Mutations in an antibody Fv designed against a winged helix-turn-helix domain

The binder covered a patch of helices and connecting loops on a winged helix-turn-helix DNA-binding protein from Micrococcales, a surface that mixed exposed hydrophobic side chains with arginines and small polar residues. All structures described here, and every gain, loss or neutral effect, were computed rather than measured.

Target sequence: MSQTNREIADKIAAAIFRSGRSLNSVATESGIPRTTFQRKINGTTPWTVEELAAVGDVLGVKPSSFLPDRFALAEAS

Starting Fv, numbered sequentially along each chain: VH: QVQLQQPGSELVRPGASVKLSCKASGYTDDGLNFHWVKQRPGQGLEWIGNIDAFFITINYNEKFKRKATLTVDTSSNTAYMELSSLTSEDSAVYFCTVEMSRYWGQGTSVTVSS VL: DVVMTQTPLSLPVSLGDQASISCRSSQSLDDSDGIIYLHWYLQKPGQSPKLLIYKVSNRFSGVPDRFSGSGSGTDFTLKISRVEAEDLGVYFCSQSLDSSITFGGGTKLEIK

The predicted pose of the binder on its target:
């Protein structure tokens, strides 16, 4: 299990917490089956780009916010 | 329409424990995200923690980690909070709420009496 | 922990007045997802708190348009354009950043 998958799962869990939504409601509205969502949020199964976009749409947030900071473009400094 | 039922009051002795309940009814979806909030007389609100009833994920306010234990019975949509080692500072009204304060119980008044 | 500070603690008004309540956070509530998780609750006498405004400026369902919220960074404001008797009670701001929730100390809106 990669550290990246765990970091993405943690960021998504935090975004869902901030939204006040239940995890199940987010899974349902994003179209991800509940058992699959559980494995992804636990960090044992990776998220696809399409799944990040779907969750972002449900929460009204940018899916790029689910990525670890090392995926941001470095400043030319 | 979701309704949250809490017992009205609990009278307990110092040093004991109490287990507060919050029963949700009228909900059509599986799994609720229950939050607990403390309010002492004449004081503001303190968030204690939350439990997601389907995934059983729990977050605690660090201040309450050694005071409160959150559990849930998913078959009855009932959340529980156990408060341990009670002191007079634990005398308060304890609210449960779901969907981040959309639906609130009426609160349980806990009185710790020596 | 993010500390939320409300002013004033007590706000006496006459019915029909405009009221303004301030909430300040100990750190910026701006987040990388572009959303500010600053909320307002009203607790009427003898009742539980109820959500009033979420994400700075969004009125919860059934909340009259005389309520408006604004702000960014560390400084947030709730305004009531024309106070009615049903608006009396204690107002709390809150934040839900970093997987925790903290509340302001409250502002009691009361009749002079």
């Amino acid at each position: 299990m990669s550290q990246t998958n765990r970091e993405i799962a943690d960021k998504i869990a935090a975004a869902i917490f901030r939204s006040g939504r239940s995890l199940n409601s987010v899974a349902t509205e994003s179209g991800i089956p509940r058992t699959t969502f559980q494995r992804k949020i636990n960090g044992t199964t990776p998220w696809t780009v399409e799944e990040l976009a779907a969750v972002g749409d449900v929460l009204g947030v940018k899916p790029s916010s689910f990525l670890p900071d090392r995926f941001a473009l470095a400043e030319a400094s | 329409q979701v309704q949250l039922q809490q017992p009205g009051s609990e009278l307990v002795r110092p040093g004991a424990s109490v287990k507060l309940s919050c029963k949700a009814s009228g909900y059509t979806d599986d799994g609720l995200n229950f939050h607990w909030v403390k309010q002492r007389p004449g004081q503001g609100l303190e968030w204690i923690g939350n439990i997601d009833a389907f995934f059983i994920t729990i977050n605690y306010n660090e201040k309450f980690k050694r005071k409160a234990t959150l559990t849930v019975d998913t078959s009855s949509n009932t959340a529980y909070m156990e408060l341990s080692s009670l002191t007079s500072e634990d005398s308060a009204v304890y609210f449960c709420t779901v969907e981040m304060s959309r639906y609130w119980g009426q609160g349980t008044s806990v009185t710790v009496s020596s | 922990d993010v500390v939320m500070t409300q002013t004033p603690l007590s706000l006496p008004v006459s019915l029909g007045d405009q009221a303004s309540i301030s909430c300040r956070s100990s750190q910026s509530l701006d987040d990388s997802d572009g959303i500010i998780y600053l909320h307002w609750y009203l607790q009427k006498p003898g009742q539980s708190p109820k959500l009033l405004i979420y994400k700075v400026s969004n009125r919860f369902s059934g909340v009259p348009d005389r309520f408006s919220g604004s702000g960014s960074g560390t400084d947030f404001t709730l305004k009531i354009s024309r106070v009615e008797a049903e608006d009396l009670g204690v107002y709390f701001c809150s934040q839900s950043l970093d997987s925790s929730i903290t509340f302001g100390g409250g502002t009691k809106l009361e009749i002079k």

In the starting model, target Phe17 lay against residues from both antibody chains. The heavy chain also covered target Ser22, Leu23 and their helical neighbours, and heavy-chain Asp30 formed a salt bridge with target Arg34. The light chain surrounded target Arg18 and reached Val61. Each mutant was built on, and compared with, the best design up to that point, termed the parent sequence.

Heavy-chain F55Y was expected to leave binding as it was. In CDR-H2, Phe55 rested against target Leu23, Asn24, Phe37 and Gln38. Tyrosine kept these contacts and added a hydrogen bond to the backbone of target Arg34, which may only have repaid the cost of taking its hydroxyl out of water. Phenylalanine was retained.

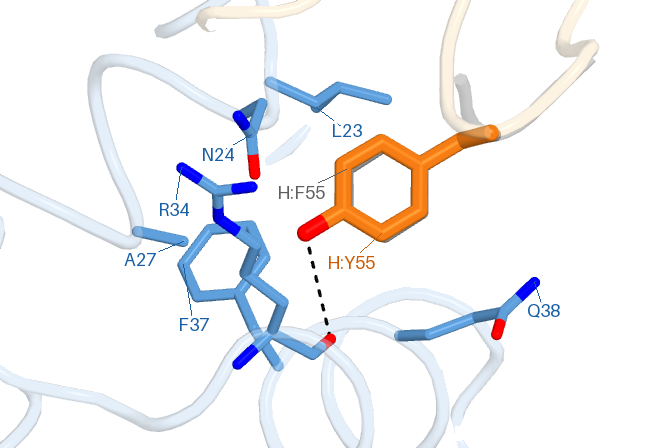
Heavy-chain F55Y beside target Leu23, Asn24, Arg34, Phe37 and Gln38, with the old side chain in gray, the new one in orange and target residues in blue. These views use one predicted model apiece and draw its polar contacts as dashes; some don't hold up in repeat predictions, and the text doesn't count them.

Owing to light-chain Y37D, the complex was predicted to weaken. Tyr37, in CDR-L1, had lain against target Arg18, and the mutant could not be placed reliably on the target. Although aspartate complements arginine in charge, it lacks the broad ring that probably supported this side chain. The mutation was discarded.

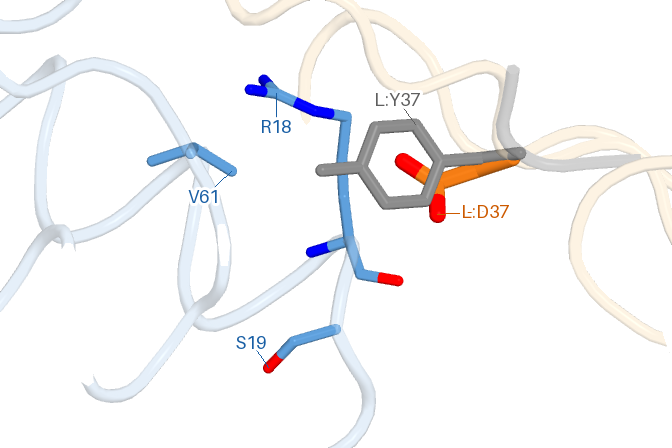
Light-chain Y37D near target Arg18, Ser19 and Val61.

For heavy-chain N33P, the prediction was poorer binding. Proline touched target Ser22 just as asparagine had in CDR-H1, and heavy-chain Asp29 even gained a hydrogen bond to that serine. The contacts therefore did not explain the loss, though proline may have constrained the loop unfavourably. Asparagine stayed.

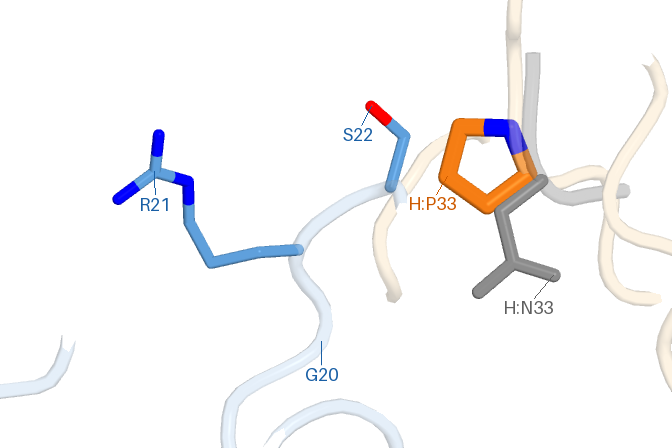
Heavy-chain N33P beside target Gly20, Arg21 and Ser22.

Engineered into the parent sequence, heavy-chain E99Y loosened predicted binding. Glu99 of CDR-H3 had only grazed target Gly20, whereas tyrosine lay along Gly20, Arg21 and Ser22. However, heavy-chain Phe55 lost contact with target Asn24 and Phe37, suggesting that the ring was accommodated at the expense of packing elsewhere. It was not kept.

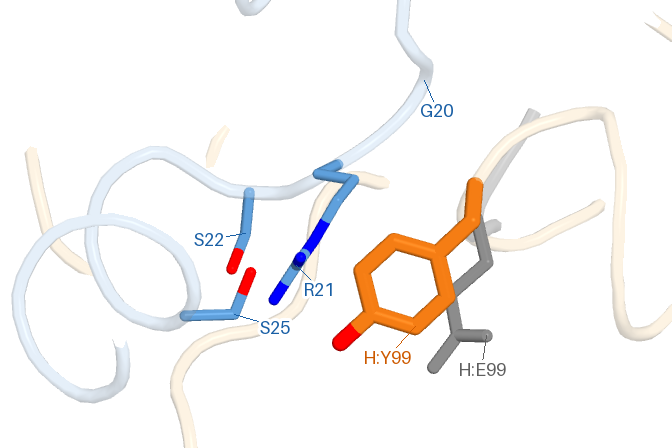
Heavy-chain E99Y beside target Gly20, Arg21, Ser22 and Ser25.

The computed affinity of heavy-chain F55I came out even with that of the parent sequence. Isoleucine kept target Leu23 and Gln38 but exchanged Asn24 and Phe37 for Ile41, while heavy-chain Phe54 gained contact with Leu23. The site apparently accepted aliphatic as well as aromatic bulk, and the parent sequence stood.

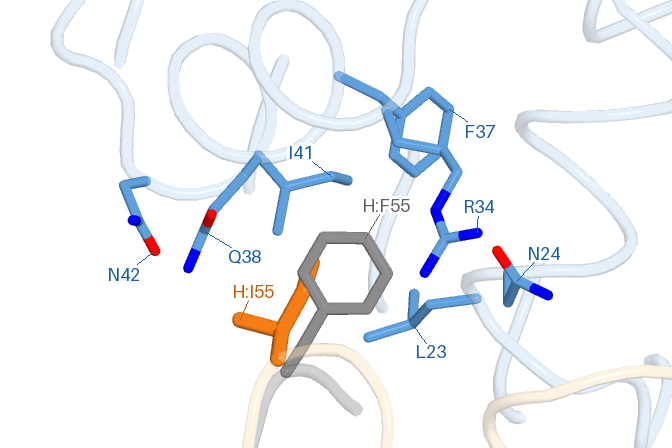
Heavy-chain F55I among target Leu23, Asn24, Phe37, Gln38 and Ile41.

Light-chain S96G was expected to have little effect on binding. Ser96, in CDR-L3, had hydrogen-bonded to the backbone of target Arg18, while glycine merely brushed Phe17 and Arg18. That bond thus seemed dispensable, but its removal offered no advantage and serine remained.

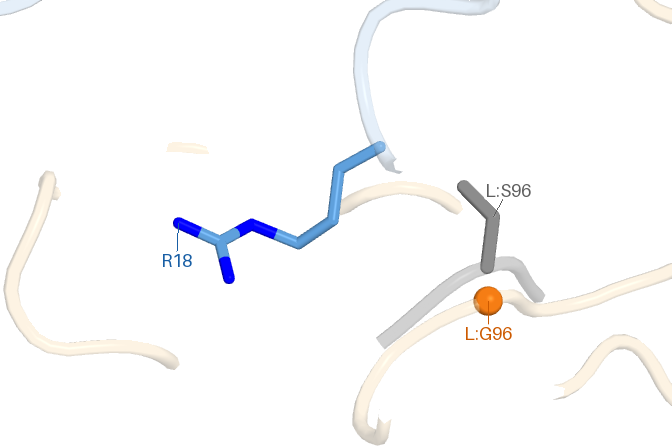
Light-chain S96G near target Arg18.

With light-chain D33N, the modelled complex strengthened. Asp33 of CDR-L1 had formed a salt bridge with target Arg18 and touched Val61. Asparagine gave up the bridge, kept Val61, and hydrogen-bonded to target Ser65 and the backbone of Lys62, while light-chain Ile35 eased away from Val61. An amide can donate as well as accept hydrogen bonds, which plausibly suited this polar edge better than a carboxylate. This mutant became the parent sequence.

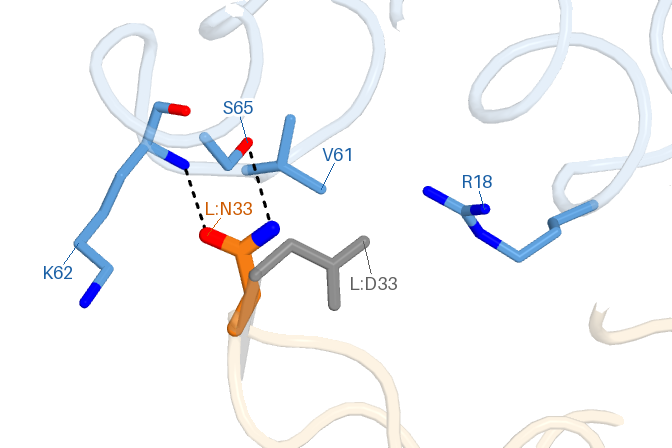
Light-chain D33N among target Arg18, Val61, Lys62 and Ser65.

Heavy-chain F55Y, repeated in this background, was predicted to bind about as well as the new parent sequence. Tyrosine again bonded to the backbone of target Arg34, but lacked the Ile41 contact that phenylalanine now made, and heavy-chain Thr57 lost touch with target Leu23. These changes seemed to cancel, and phenylalanine was again retained.

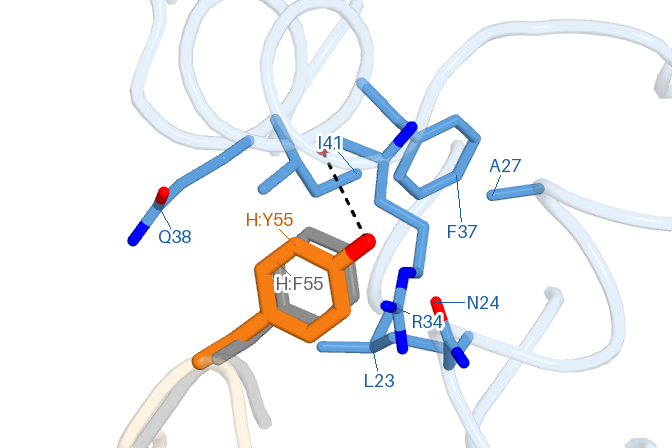
Heavy-chain F55Y among target Leu23, Asn24, Arg34, Phe37, Gln38 and Ile41.

Introduced into the parent sequence, light-chain N33V greatly loosened predicted binding. No dependable arrangement of the complex emerged. Valine cannot reproduce the side-chain hydrogen bonds of asparagine to target Lys62 and Ser65, or the earlier salt bridge of aspartate, so the position appeared to need polarity. Asparagine was kept.

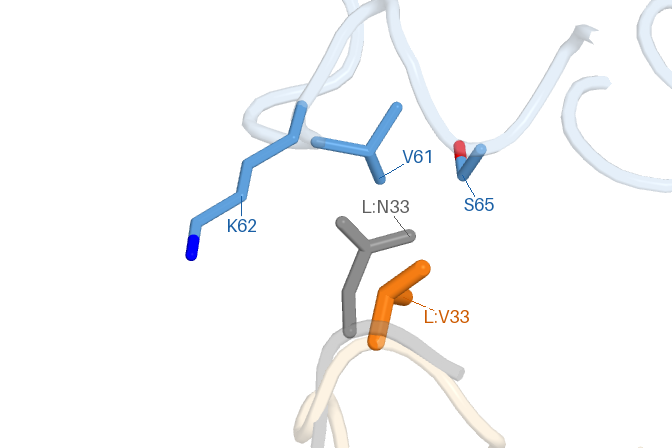
Light-chain N33V near target Val61, Lys62 and Ser65.

The predicted affinity of light-chain Y37R fell far behind that of the parent sequence. Where tyrosine had supported target Arg18, arginine left the binding geometry uncertain. Loss of the ring was probably compounded by repulsion between like charges, and the mutant was set aside.

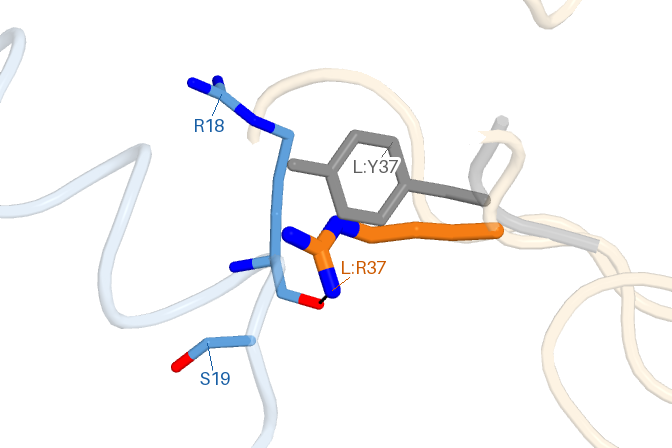
Light-chain Y37R near target Arg18 and Ser19.

Light-chain I35Y was expected to weaken binding severely. Ile35, in CDR-L1, only skimmed target Gly60 and Val61; tyrosine pressed against Val61 and bonded to the backbone of Lys62. Light-chain Asn33 lost those same interactions, although it gained packing against target Ser65, as did light-chain Leu97 against Arg18. Heavy-chain Thr57 also left target Leu23. The ring seemed to displace a well-placed neighbour, and isoleucine stayed.

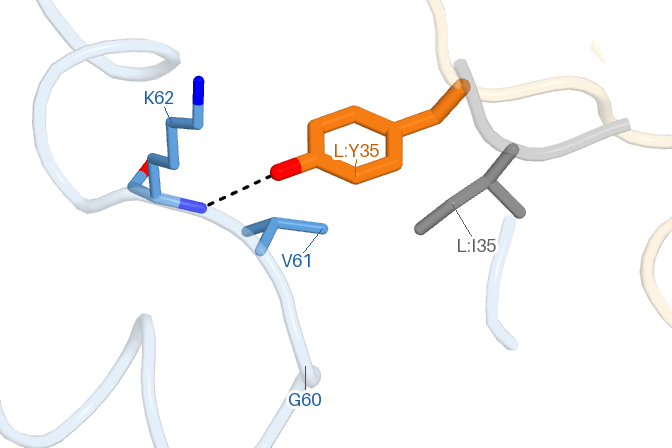
Light-chain I35Y beside target Gly60, Val61 and Lys62.

Following heavy-chain L32S, the computed complex held together much as before. Leucine and serine alike made only glancing contact with target Ser22, so this CDR-H1 side chain probably contributed little to the interface. The parent sequence was unchanged.

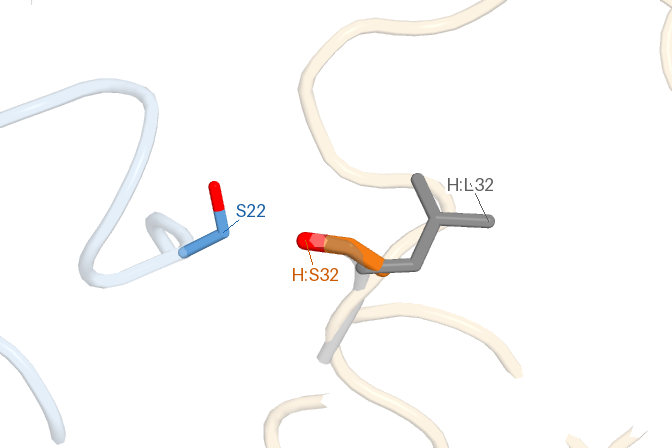
Heavy-chain L32S near target Ser22.

For light-chain Y37K, the prediction was far poorer binding. The contact between tyrosine and target Arg18 gave way to a complex that could not be modelled with confidence. Since both acidic and basic replacements had lost ground, the missing ring was the likeliest common cause, with positive charge an added penalty. Tyrosine was retained.

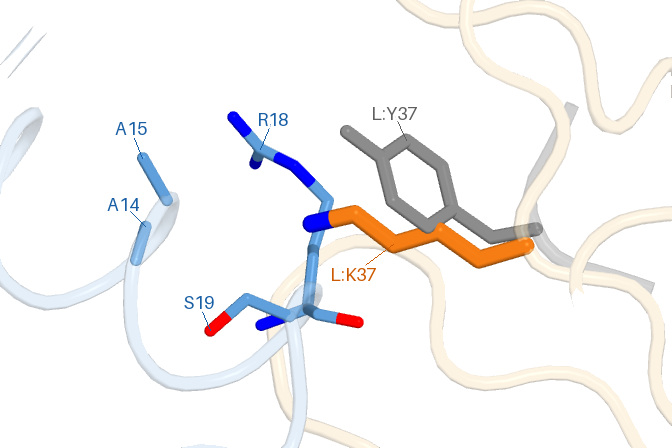
Light-chain Y37K, laid onto the pose of the earlier design, near target Ala14, Ala15, Arg18 and Ser19.

Built into the parent sequence, light-chain D31N sharply loosened modelled binding. Asp31 of CDR-L1 had formed a salt bridge with target Arg18, whereas asparagine made no lasting contact. Light-chain Asn33 also lost its hydrogen bonds to target Lys62 and Ser65, and a new contact between heavy-chain Phe54 and target Asn24 did not compensate. The charge appeared to anchor the whole loop, so the exchange that had helped at light-chain position 33 was rejected here.

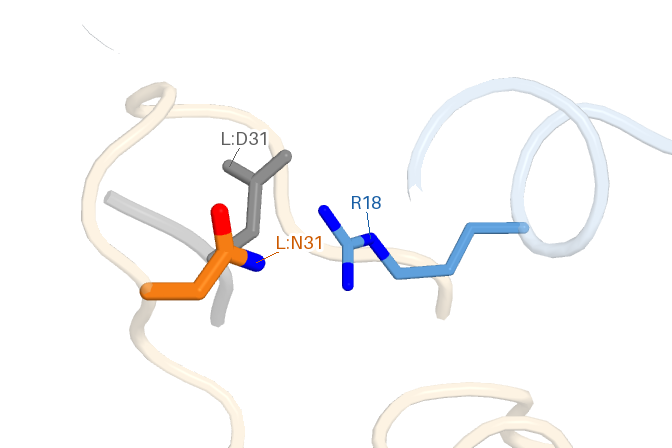
Light-chain D31N near target Arg18.

The computed affinity of light-chain D31W came out far behind that of the parent sequence. Tryptophan removed the salt bridge to target Arg18, and no reliable binding mode was found. A ring can stack on arginine, but apparently could not stand in for the charge at this position. Aspartate remained.

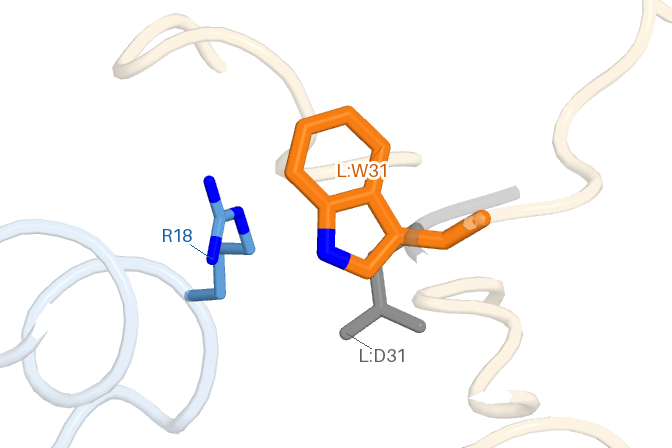
Light-chain D31W near target Arg18.

Heavy-chain G31K was expected to weaken binding. The backbone of Gly31, in CDR-H1, had hydrogen-bonded to target Ser22; lysine instead leaned on Asn24. Heavy-chain Phe55, Thr57 and Glu99 lost their respective contacts with target Asn24, Leu23 and Arg21. The long side chain may have disturbed the seating of the heavy chain, and glycine was kept.

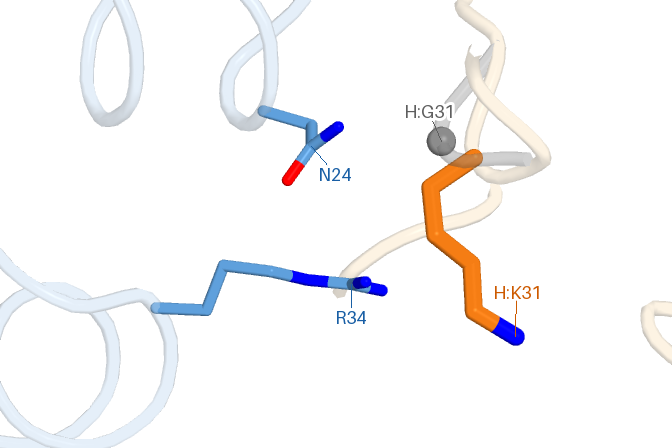
Heavy-chain G31K near target Asn24 and Arg34.

Owing to heavy-chain T57Y, the complex was predicted to strengthen. Thr57 of CDR-H2 had touched target Leu23, and tyrosine kept that contact while extending to Ala13. Light-chain Leu97 also gained a backbone hydrogen bond to target Arg18. The ring probably covered free hydrophobic surface without crowding its neighbours, and the mutation was adopted.

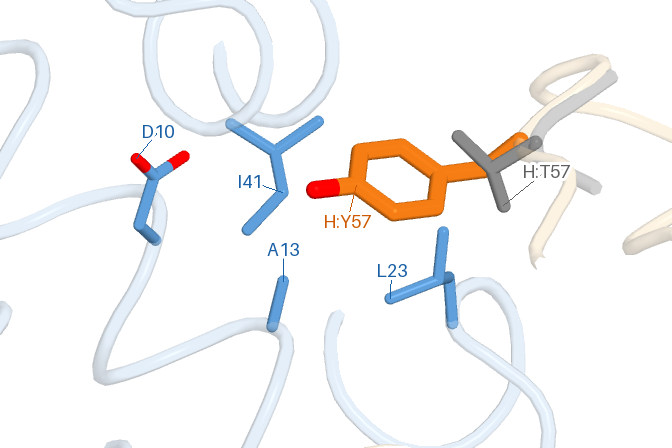
Heavy-chain T57Y among target Asp10, Ala13, Leu23 and Ile41.

The best design overall thus combined light-chain D33N with heavy-chain T57Y. It was predicted to bind far better than the starting Fv, although its modelled interface was only moderately certain.

Final sequence: VH: QVQLQQPGSELVRPGASVKLSCKASGYTDDGLNFHWVKQRPGQGLEWIGNIDAFFIYINYNEKFKRKATLTVDTSSNTAYMELSSLTSEDSAVYFCTVEMSRYWGQGTSVTVSS VL: DVVMTQTPLSLPVSLGDQASISCRSSQSLDDSNGIIYLHWYLQKPGQSPKLLIYKVSNRFSGVPDRFSGSGSGTDFTLKISRVEAEDLGVYFCSQSLDSSITFGGGTKLEIK

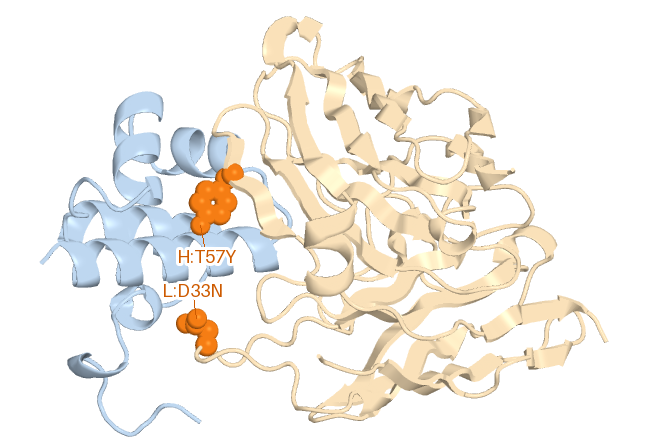
The whole final complex, with the target in pale blue, the binder in pale orange and the side chains that differ from the start as orange spheres.

Taken together, the predictions favoured a binder that held target Arg18 with an aspartate at light-chain position 31 and a tyrosine at 37, while a neutral amide at light-chain 33 engaged target Lys62 and Ser65. Around target Leu23 they favoured hydrophobic bulk: tyrosine at heavy-chain 57, reaching target Ala13, and phenylalanine, tyrosine or isoleucine at heavy-chain 55. Target Phe17 remained enclosed by heavy-chain His35, Trp47, Asn50 and Asn59 and light-chain Ser99 and Ile101, and target Arg34 stayed paired with heavy-chain Asp30, although none of these binder positions was varied. Heavy-chain 32 and light-chain 96 tolerated smaller residues.

The predictions disfavoured removing the charge at light-chain 31, replacing the ring at light-chain 37 with a charge of either sign, and placing valine at light-chain 33 or proline at heavy-chain 33. They also argued against large side chains at heavy-chain 31 and 99 and light-chain 35, where new contacts came at the cost of existing ones.